The target is the ribonuclease VapC from the Terrabacteria group.

Target sequence: MKFLVDTSVLVDHLRGDARATKLLSELFRSDEVIGSVMSRTEIRAGMRAAEKRGTERLLNTLTWIPVDVEIADRAGELARRYRTSHPSLDTVDYVIAATVVVNEVAFYTRNVKHFPMIKGLRDAYSTSV

Starting nanobody, numbered sequentially along the chain: QVQLVESGGGSVQAGGSLRLSCAASGNIRKIKTMGWFRQAPGKEREGVAALYTDDGDTYYADSVKGRFTVSLDNAKNTVYLQMNSLKPEDTALYYCAAVDVPVDFGYLNAAQFVYWGQGTQVTVSA

Structure prediction before any mutation:
Amino acid sequence: MKFLVDTSVLVDHLRGDARATKLLSELFRSDEVIGSVMSRTEIRAGMRAAEKRGTERLLNTLTWIPVDVEIADRAGELARRYRTSHPSLDTVDYVIAATVVVNEVAFYTRNVKHFPMIKGLRDAYSTSV
Amino acid sequence: QVQLVESGGGSVQAGGSLRLSCAASGNIRKIKTMGWFRQAPGKEREGVAALYTDDGDTYYADSVKGRFTVSLDNAKNTVYLQMNSLKPEDTALYYCAAVDVPVDFGYLNAAQFVYWGQGTQVTVSA
């Protein structure tokens, strides 16, 4: 099973968070780790100068899912469904959610409140350990 | 599972050289970062040198830059630390470490490494 990780987990790892690194290490051992190109955009936009080497390496390690028509249409459907009840969600949230649903992947995020359309979602670092 | 085994530690006079080796075995194809940490008595572990396994790009702590060289022999799955111009302050237990994801060298910390060797002692006398 493929694992989609979003911006929140990847940035935590890049900034030395051991919990994020432990999660990513476990996921990479199990199967393919993927991200939405929207997260790639956010990571490059927020990259600090000192982070350039690590950021480039991490981006080259993941498989990046583009926003194709199927994902775009699904994101639009989700936005129509949730915009009234969750007005703070933005297009990036809907695109990431659509990517998870269309590709039927496991999803890891720190931003659980941004993804009401994904049932049973817990904080990426919540654990039974 | 990944196993790391260090060797090459010992005692040497200041100004001398040692070469540490770290043999990696097991399921090692996913390892993306390898490196060397050291711990002096009463101190926390600190990063010494590291490399990315894909192209061998390296990092060195300022205290060892120009004196130590980290390298990878892919055929033997072995990482080396060549330590030249050793000083008494280099005395420490030296650990090999590895992890399955690229880590940012600007934030290099021991907590981000998953696999560890047992350590090998380096003692440098004045």

All structures and binding outcomes here are computed predictions, not measurements.

## Round 1: Tyr52Gly + Pro102Leu + Phe105Gly

For Tyr52Gly + Pro102Leu + Phe105Gly, the predicted change in binding is a large decrease from the parent sequence (the best design so far, here the starting one). Originally, Tyr52 in CDR2 rests against target Arg57. In CDR3, Pro102 touches target Arg57 and Thr61 and hydrogen-bonds through its backbone to His13, while Phe105 lies against target Arg53. The variant cannot be placed reliably, and no single mutation can be blamed.

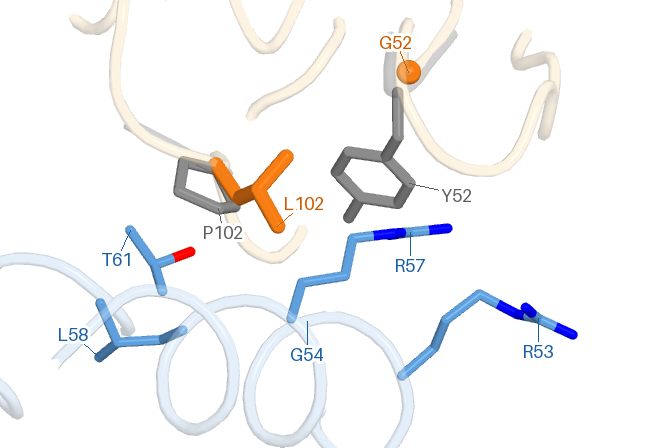
Pro102Leu and Tyr52Gly near target Arg53, Arg57 and Thr61, with old side chains gray, new ones orange and target residues blue. Here and below, any dashes link polar atoms that lie close in one sampled model; some don't hold up in repeat predictions, and the text doesn't count them.

## Round 2: Ile28Thr

Ile28Thr probably leaves the binder holding the target about as tightly in the model. Neither side chain at this CDR1 position makes lasting contact. Binder Tyr107 gains packing and a hydrogen bond with target Glu51, but the parent stays.

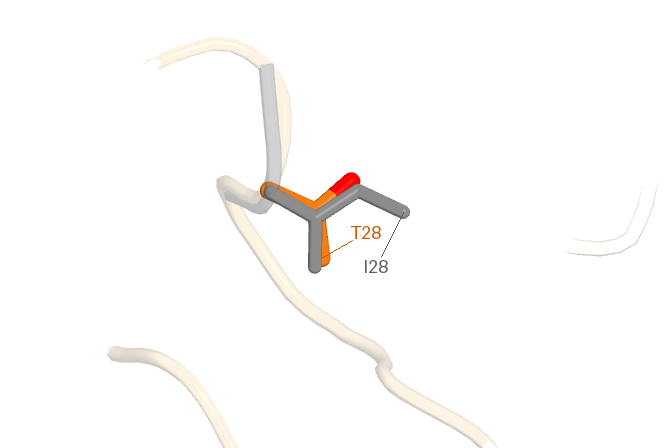
Ile28Thr, with no target residue close enough to draw.

## Round 3: Asp54Glu + Val103Pro + Asn109Gly

It seems that Asp54Glu + Val103Pro + Asn109Gly is very unfavorable to predicted binding. In the parent, Asp54 in CDR2 forms a salt bridge with target Arg57. In CDR3, Val103 grazes target His13 and Thr21, and Asn109 hydrogen-bonds to the backbone of target Gly16. No dependable complex emerges, perhaps because proline and glycine reshape the loop.

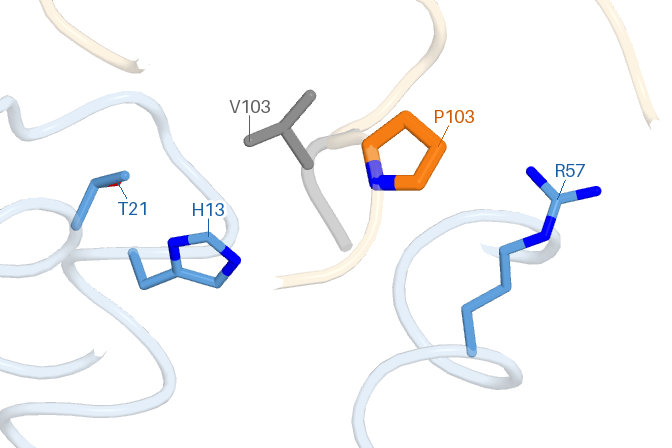
Val103Pro near target His13, Thr21 and Arg57.

## Round 4: Tyr107Arg

With Tyr107Arg, predicted binding is essentially unchanged, and the parent stays. The CDR3 tyrosine leans on target Arg15 and hydrogen-bonds to Arg48, whereas arginine finds no steady partner. Those contacts therefore appear dispensable in this parent.

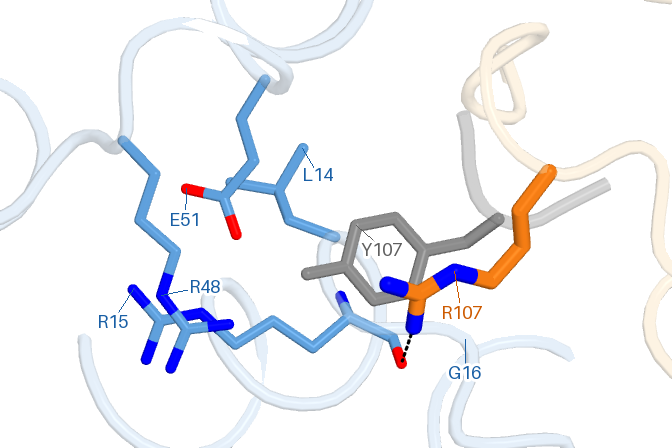
Tyr107Arg near target Arg15, Arg48 and Glu51.

## Round 5: Gln112Val

Gln112Val probably leaves the binder attached less tightly in the model. Gln112 in CDR3 hydrogen-bonds to target Thr21 and the His13 backbone. Valine still touches target Gly16 and Thr21, but its side chain cannot hydrogen-bond, and binder Asn109 also loses its bond to Gly16. This patch appears to favor a polar partner.

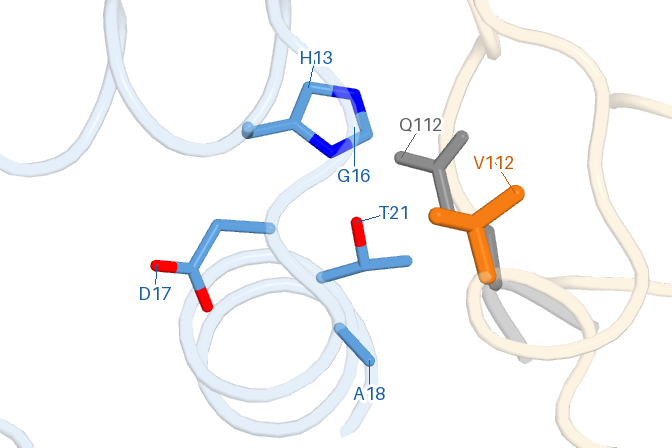
Gln112Val near target His13, Gly16 and Thr21.

## Round 6: Asp57Tyr

Asp57Tyr seems inconsequential for predicted binding and is not kept. The CDR2 aspartate forms salt bridges with target Arg53 and Arg57, while tyrosine packs against and hydrogen-bonds to Arg53. Binder Tyr52 also reaches that arginine, as binder Thr58, Val101 and Asp104 lose contacts. Aromatic packing may roughly make up for the lost charge pairing.

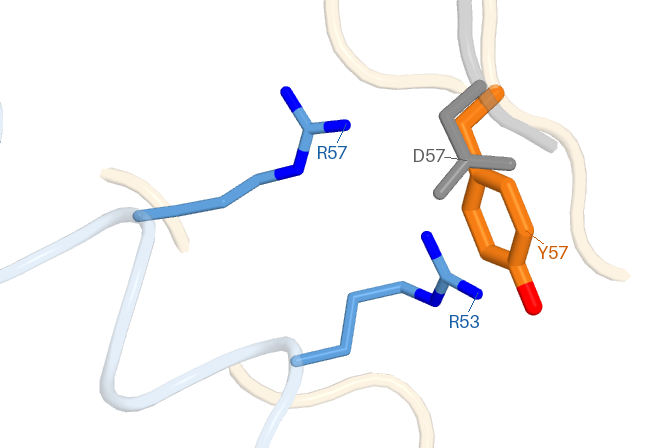
Asp57Tyr near target Arg53 and Arg57.

## Round 7: Val101Asn

For Val101Asn, the prediction is a large decrease in binding. Val101 in CDR3 nestles against target His13, Leu24 and Phe28, and with asparagine the model finds no trustworthy placement. A polar amide is probably costly to bury against this largely hydrophobic patch.

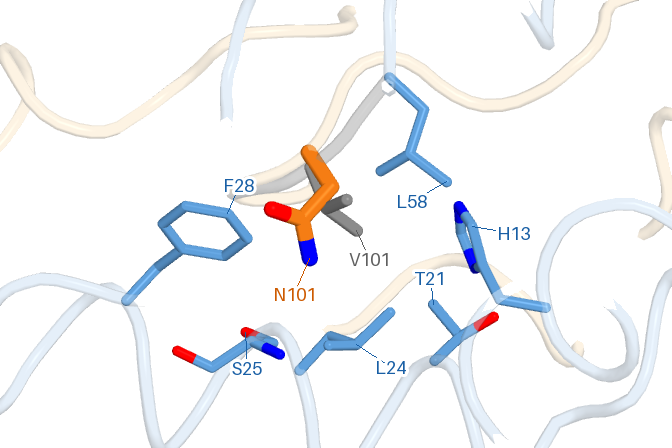
Val101Asn, laid onto the earlier design's pose, near target His13, Leu24 and Phe28.

## Round 8: Tyr59Arg

Tyr59Arg probably tightens binding in the model, and it joins the parent sequence. The CDR2 tyrosine only brushes target Arg53. The arginine sits near the like charge of target Arg57, which does not explain the gain.

The benefit may come from shifts elsewhere. Binder Pro102 reaches target Leu58, binder Phe105 reaches Leu14, and binder Asp104 trades a hydrogen bond to target Gly54 for a salt bridge with Arg57. Meanwhile, binder Asp54 loses its salt bridge and Thr58 its backbone hydrogen bond.

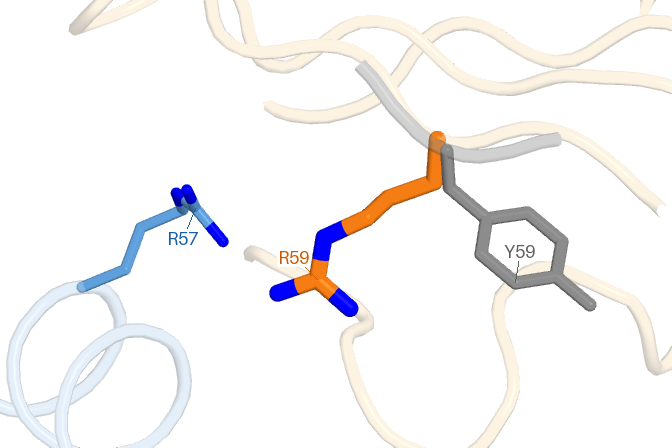
Tyr59Arg near target Arg57.

## Round 9: Tyr52Arg

It seems that Tyr52Arg, placed in the new parent, is very unfavorable to predicted binding. The tyrosine lies against target Arg57, and the variant has no reliable bound arrangement. Replacing the ring with a positive charge beside target Arg53 and Arg57 plausibly swaps packing for repulsion.

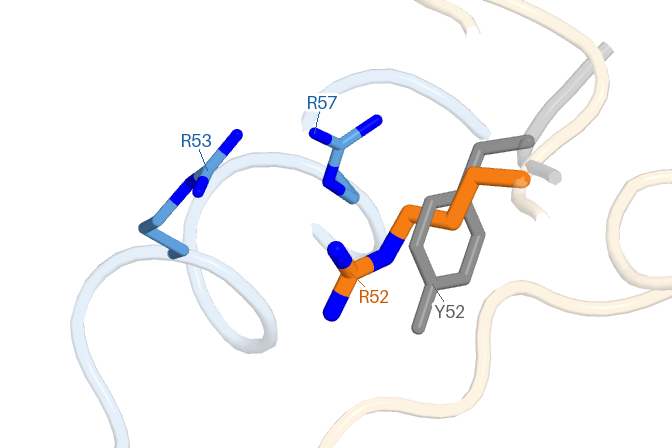
Tyr52Arg near target Arg53 and Arg57.

## Round 10: Asp100Leu + Asp104Asn + Gly106Leu

For Asp100Leu + Asp104Asn + Gly106Leu, predicted binding increases, and these CDR3 mutations are carried forward. Leu100 gives up the aspartate's salt bridge with target Arg29, but packs against Ser25 and Arg29 and hydrogen-bonds to Ser25 through its backbone. Asn104 leaves target Gly54 and Arg57 to hydrogen-bond with the Leu14 backbone. Leu106 reaches target Ala50, where glycine had no steady contact.

Elsewhere, binder Lys30 engages target Arg29 as binder Asn27 lets go. Binder Asp54 regains its salt bridge, Arg59 moves away from target Arg57, and Phe105 leaves target Leu14. Added nonpolar packing may help, but the credit belongs to the set.

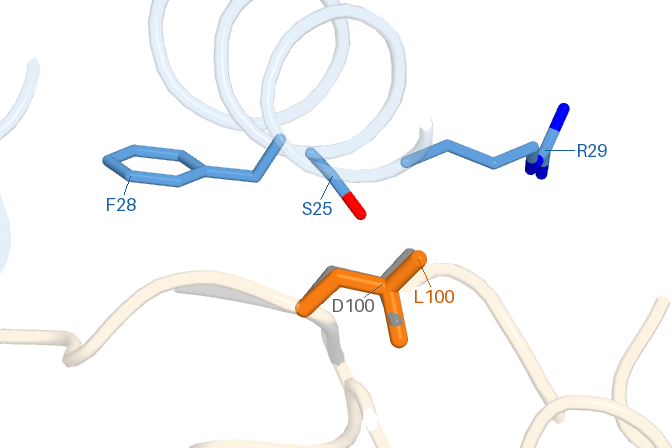
Asp100Leu near target Ser25, Phe28 and Arg29.

## Round 11: Ile28Thr

Ile28Thr, now in the updated parent, probably leaves modelled binding about as tight and is not kept. The position again has no steady contact. Binder Lys30 stops packing against target Arg29, and binder Val114 against Lys22, at no evident cost.

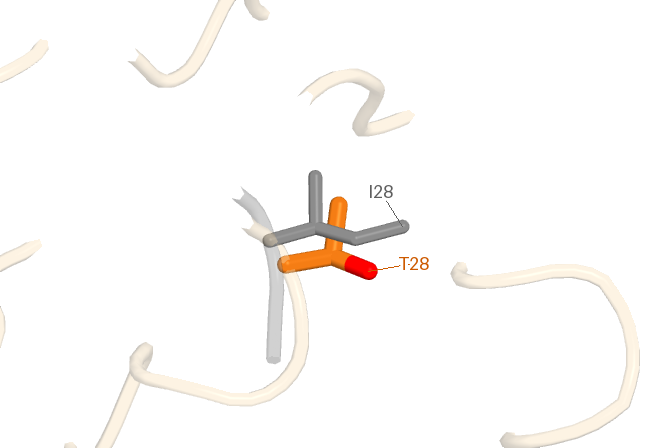
Ile28Thr, with no target residue in drawing range.

## Round 12: Leu100His

Leu100His seems unfavorable to predicted binding. Histidine keeps leucine's backbone hydrogen bond to target Ser25 and its packing against Ser25 and Arg29, so the local contacts do not explain the decline. Farther off, target Arg57 loses its salt bridge with binder Asp54 and gains packing from binder Asp57.

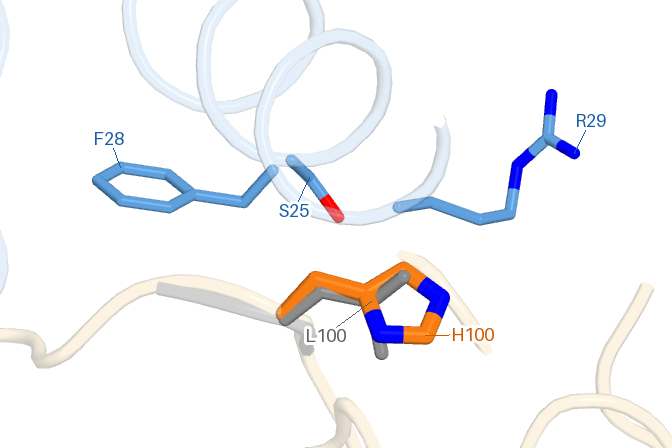
Leu100His near target Ser25, Phe28 and Arg29.

## Round 13: Asp54Leu + Pro102Asp + Val114Leu

With Asp54Leu + Pro102Asp + Val114Leu, predicted binding falls sharply. Leu54 loses the salt bridge with target Arg57. Asp102 keeps the backbone hydrogen bond to target His13 but not proline's packing against Arg57 and Thr61. In CDR3, Leu114 touches target Ser25 rather than Lys22, and binder Leu100 loses its hydrogen bond to Ser25. The lost proline is a plausible cause, though it is not tested alone.

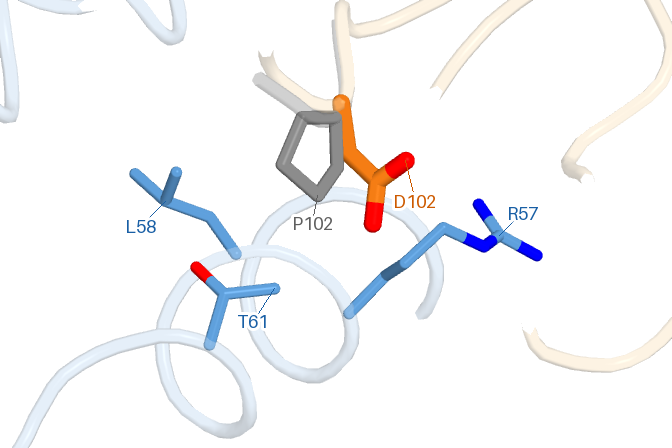
Pro102Asp near target Arg57, Leu58 and Thr61.

## Round 14: Asp54Gly

Asp54Gly probably leaves the binder holding on about as tightly in the model, and the parent stays. The salt bridge to target Arg57 disappears, while binder Asp57 gains packing against that arginine. Loss of this bridge alone is thus unlikely to explain the previous round.

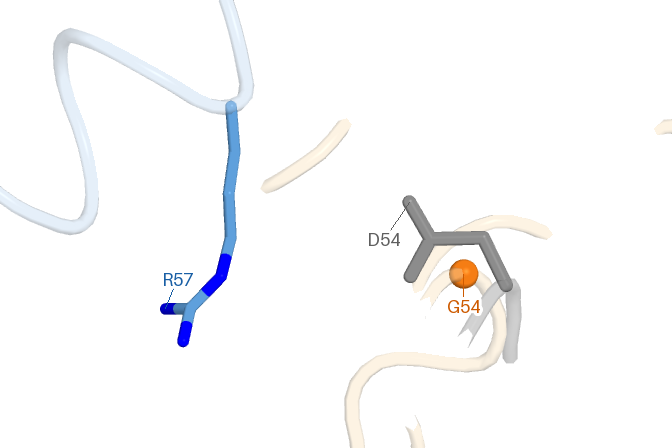
Asp54Gly near target Arg57.

## Round 15: Val101Ser

It seems that Val101Ser is strongly unfavorable to predicted binding. Valine touches target His13, Leu24, Ser25 and Phe28, whereas serine reaches only Phe28. Binder Leu100 also loses its hydrogen bond to target Ser25, and binder Val114 its contact with Lys22. Together with the asparagine result, this suggests that the patch needs a nonpolar side chain to fill it.

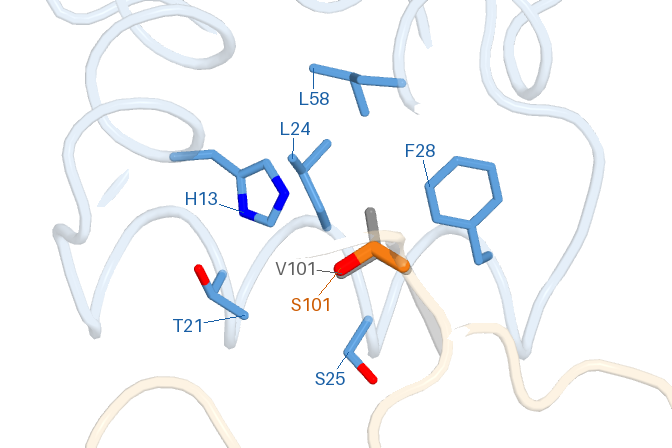
Val101Ser near target His13, Leu24, Ser25 and Phe28.

## Round 16: Tyr52Trp

For Tyr52Trp, the predicted change in binding is an increase, and the mutation joins the parent. Both rings lie against target Arg57, but the broader indole may make a better cation–π partner. Binder Asp55 gains a salt bridge with target Arg53, while binder Asp54 loses its bridge and Val114 leaves target Lys22.

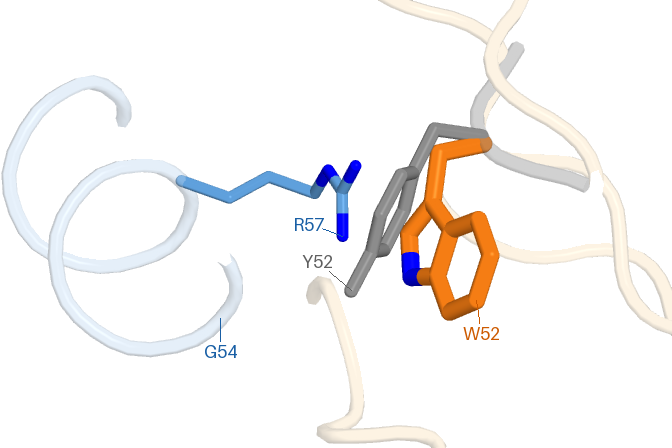
Tyr52Trp near target Gly54 and Arg57.

## Round 17: Trp52Asp

Trp52Asp probably loosens binding in the model. Like tryptophan, aspartate touches target Arg57, and it adds a salt bridge. However, binder Tyr107 loses its contacts with target Arg48 and Glu51. Taken together, the variants at position 52 suggest that an aromatic face matters more here than a complementary charge.

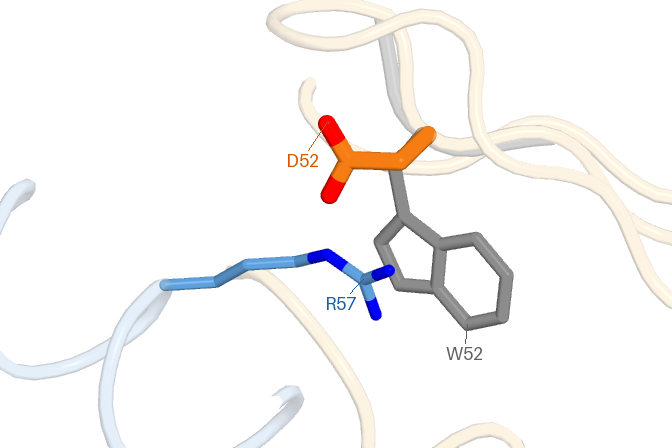
Trp52Asp near target Arg57.

## The resulting design

The best design overall carries Tyr52Trp + Tyr59Arg + Asp100Leu + Asp104Asn + Gly106Leu. It is predicted to bind far better than the starting nanobody, with a confidently modelled interface.

Final sequence: QVQLVESGGGSVQAGGSLRLSCAASGNIRKIKTMGWFRQAPGKEREGVAALWTDDGDTRYADSVKGRFTVSLDNAKNTVYLQMNSLKPEDTALYYCAAVLVPVNFLYLNAAQFVYWGQGTQVTVSA

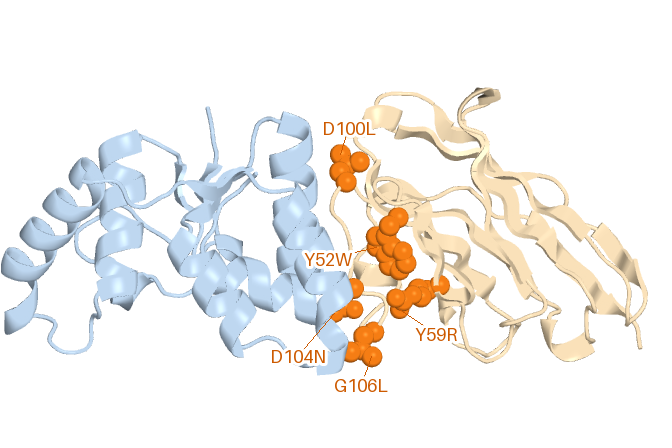
The whole final complex, with the target pale blue, the binder pale orange and side chains that differ from the start shown as orange spheres.

## What the target wants

The predictions favor a nonpolar stretch of CDR3 against the target's helices. Binder Val101, on target His13, Leu24 and Phe28, is the clearest requirement. Leucine is preferred to histidine at binder position 100, against target Ser25 and Arg29. Binder Pro102, on target Arg57, Leu58 and Thr61, looks worth keeping, although it is only ever changed alongside other residues.

Polar contacts complete the CDR3 surface, with glutamine favored over valine at binder position 112, beside target Thr21. Binder Asn104, on the target Leu14 backbone, and Leu106, on target Ala50, are supported only as a set with Leu100.

In CDR2, the predictions favor a large aromatic at position 52 against target Arg57, with tryptophan the best of those tried. Binder Asp55 and Asp57 pair with target Arg53 and Arg57, and Arg59 is favored despite lying near the like charge of target Arg53. Binder positions 28, 54, 57 and 107 each tolerate the single substitution tried.

The changes to avoid, by these predictions, are polar residues at binder position 101, either charge at 52, and loss of side-chain hydrogen bonding at 112. Although the target surface is rich in arginine, an extra salt bridge is no guarantee of better predicted binding.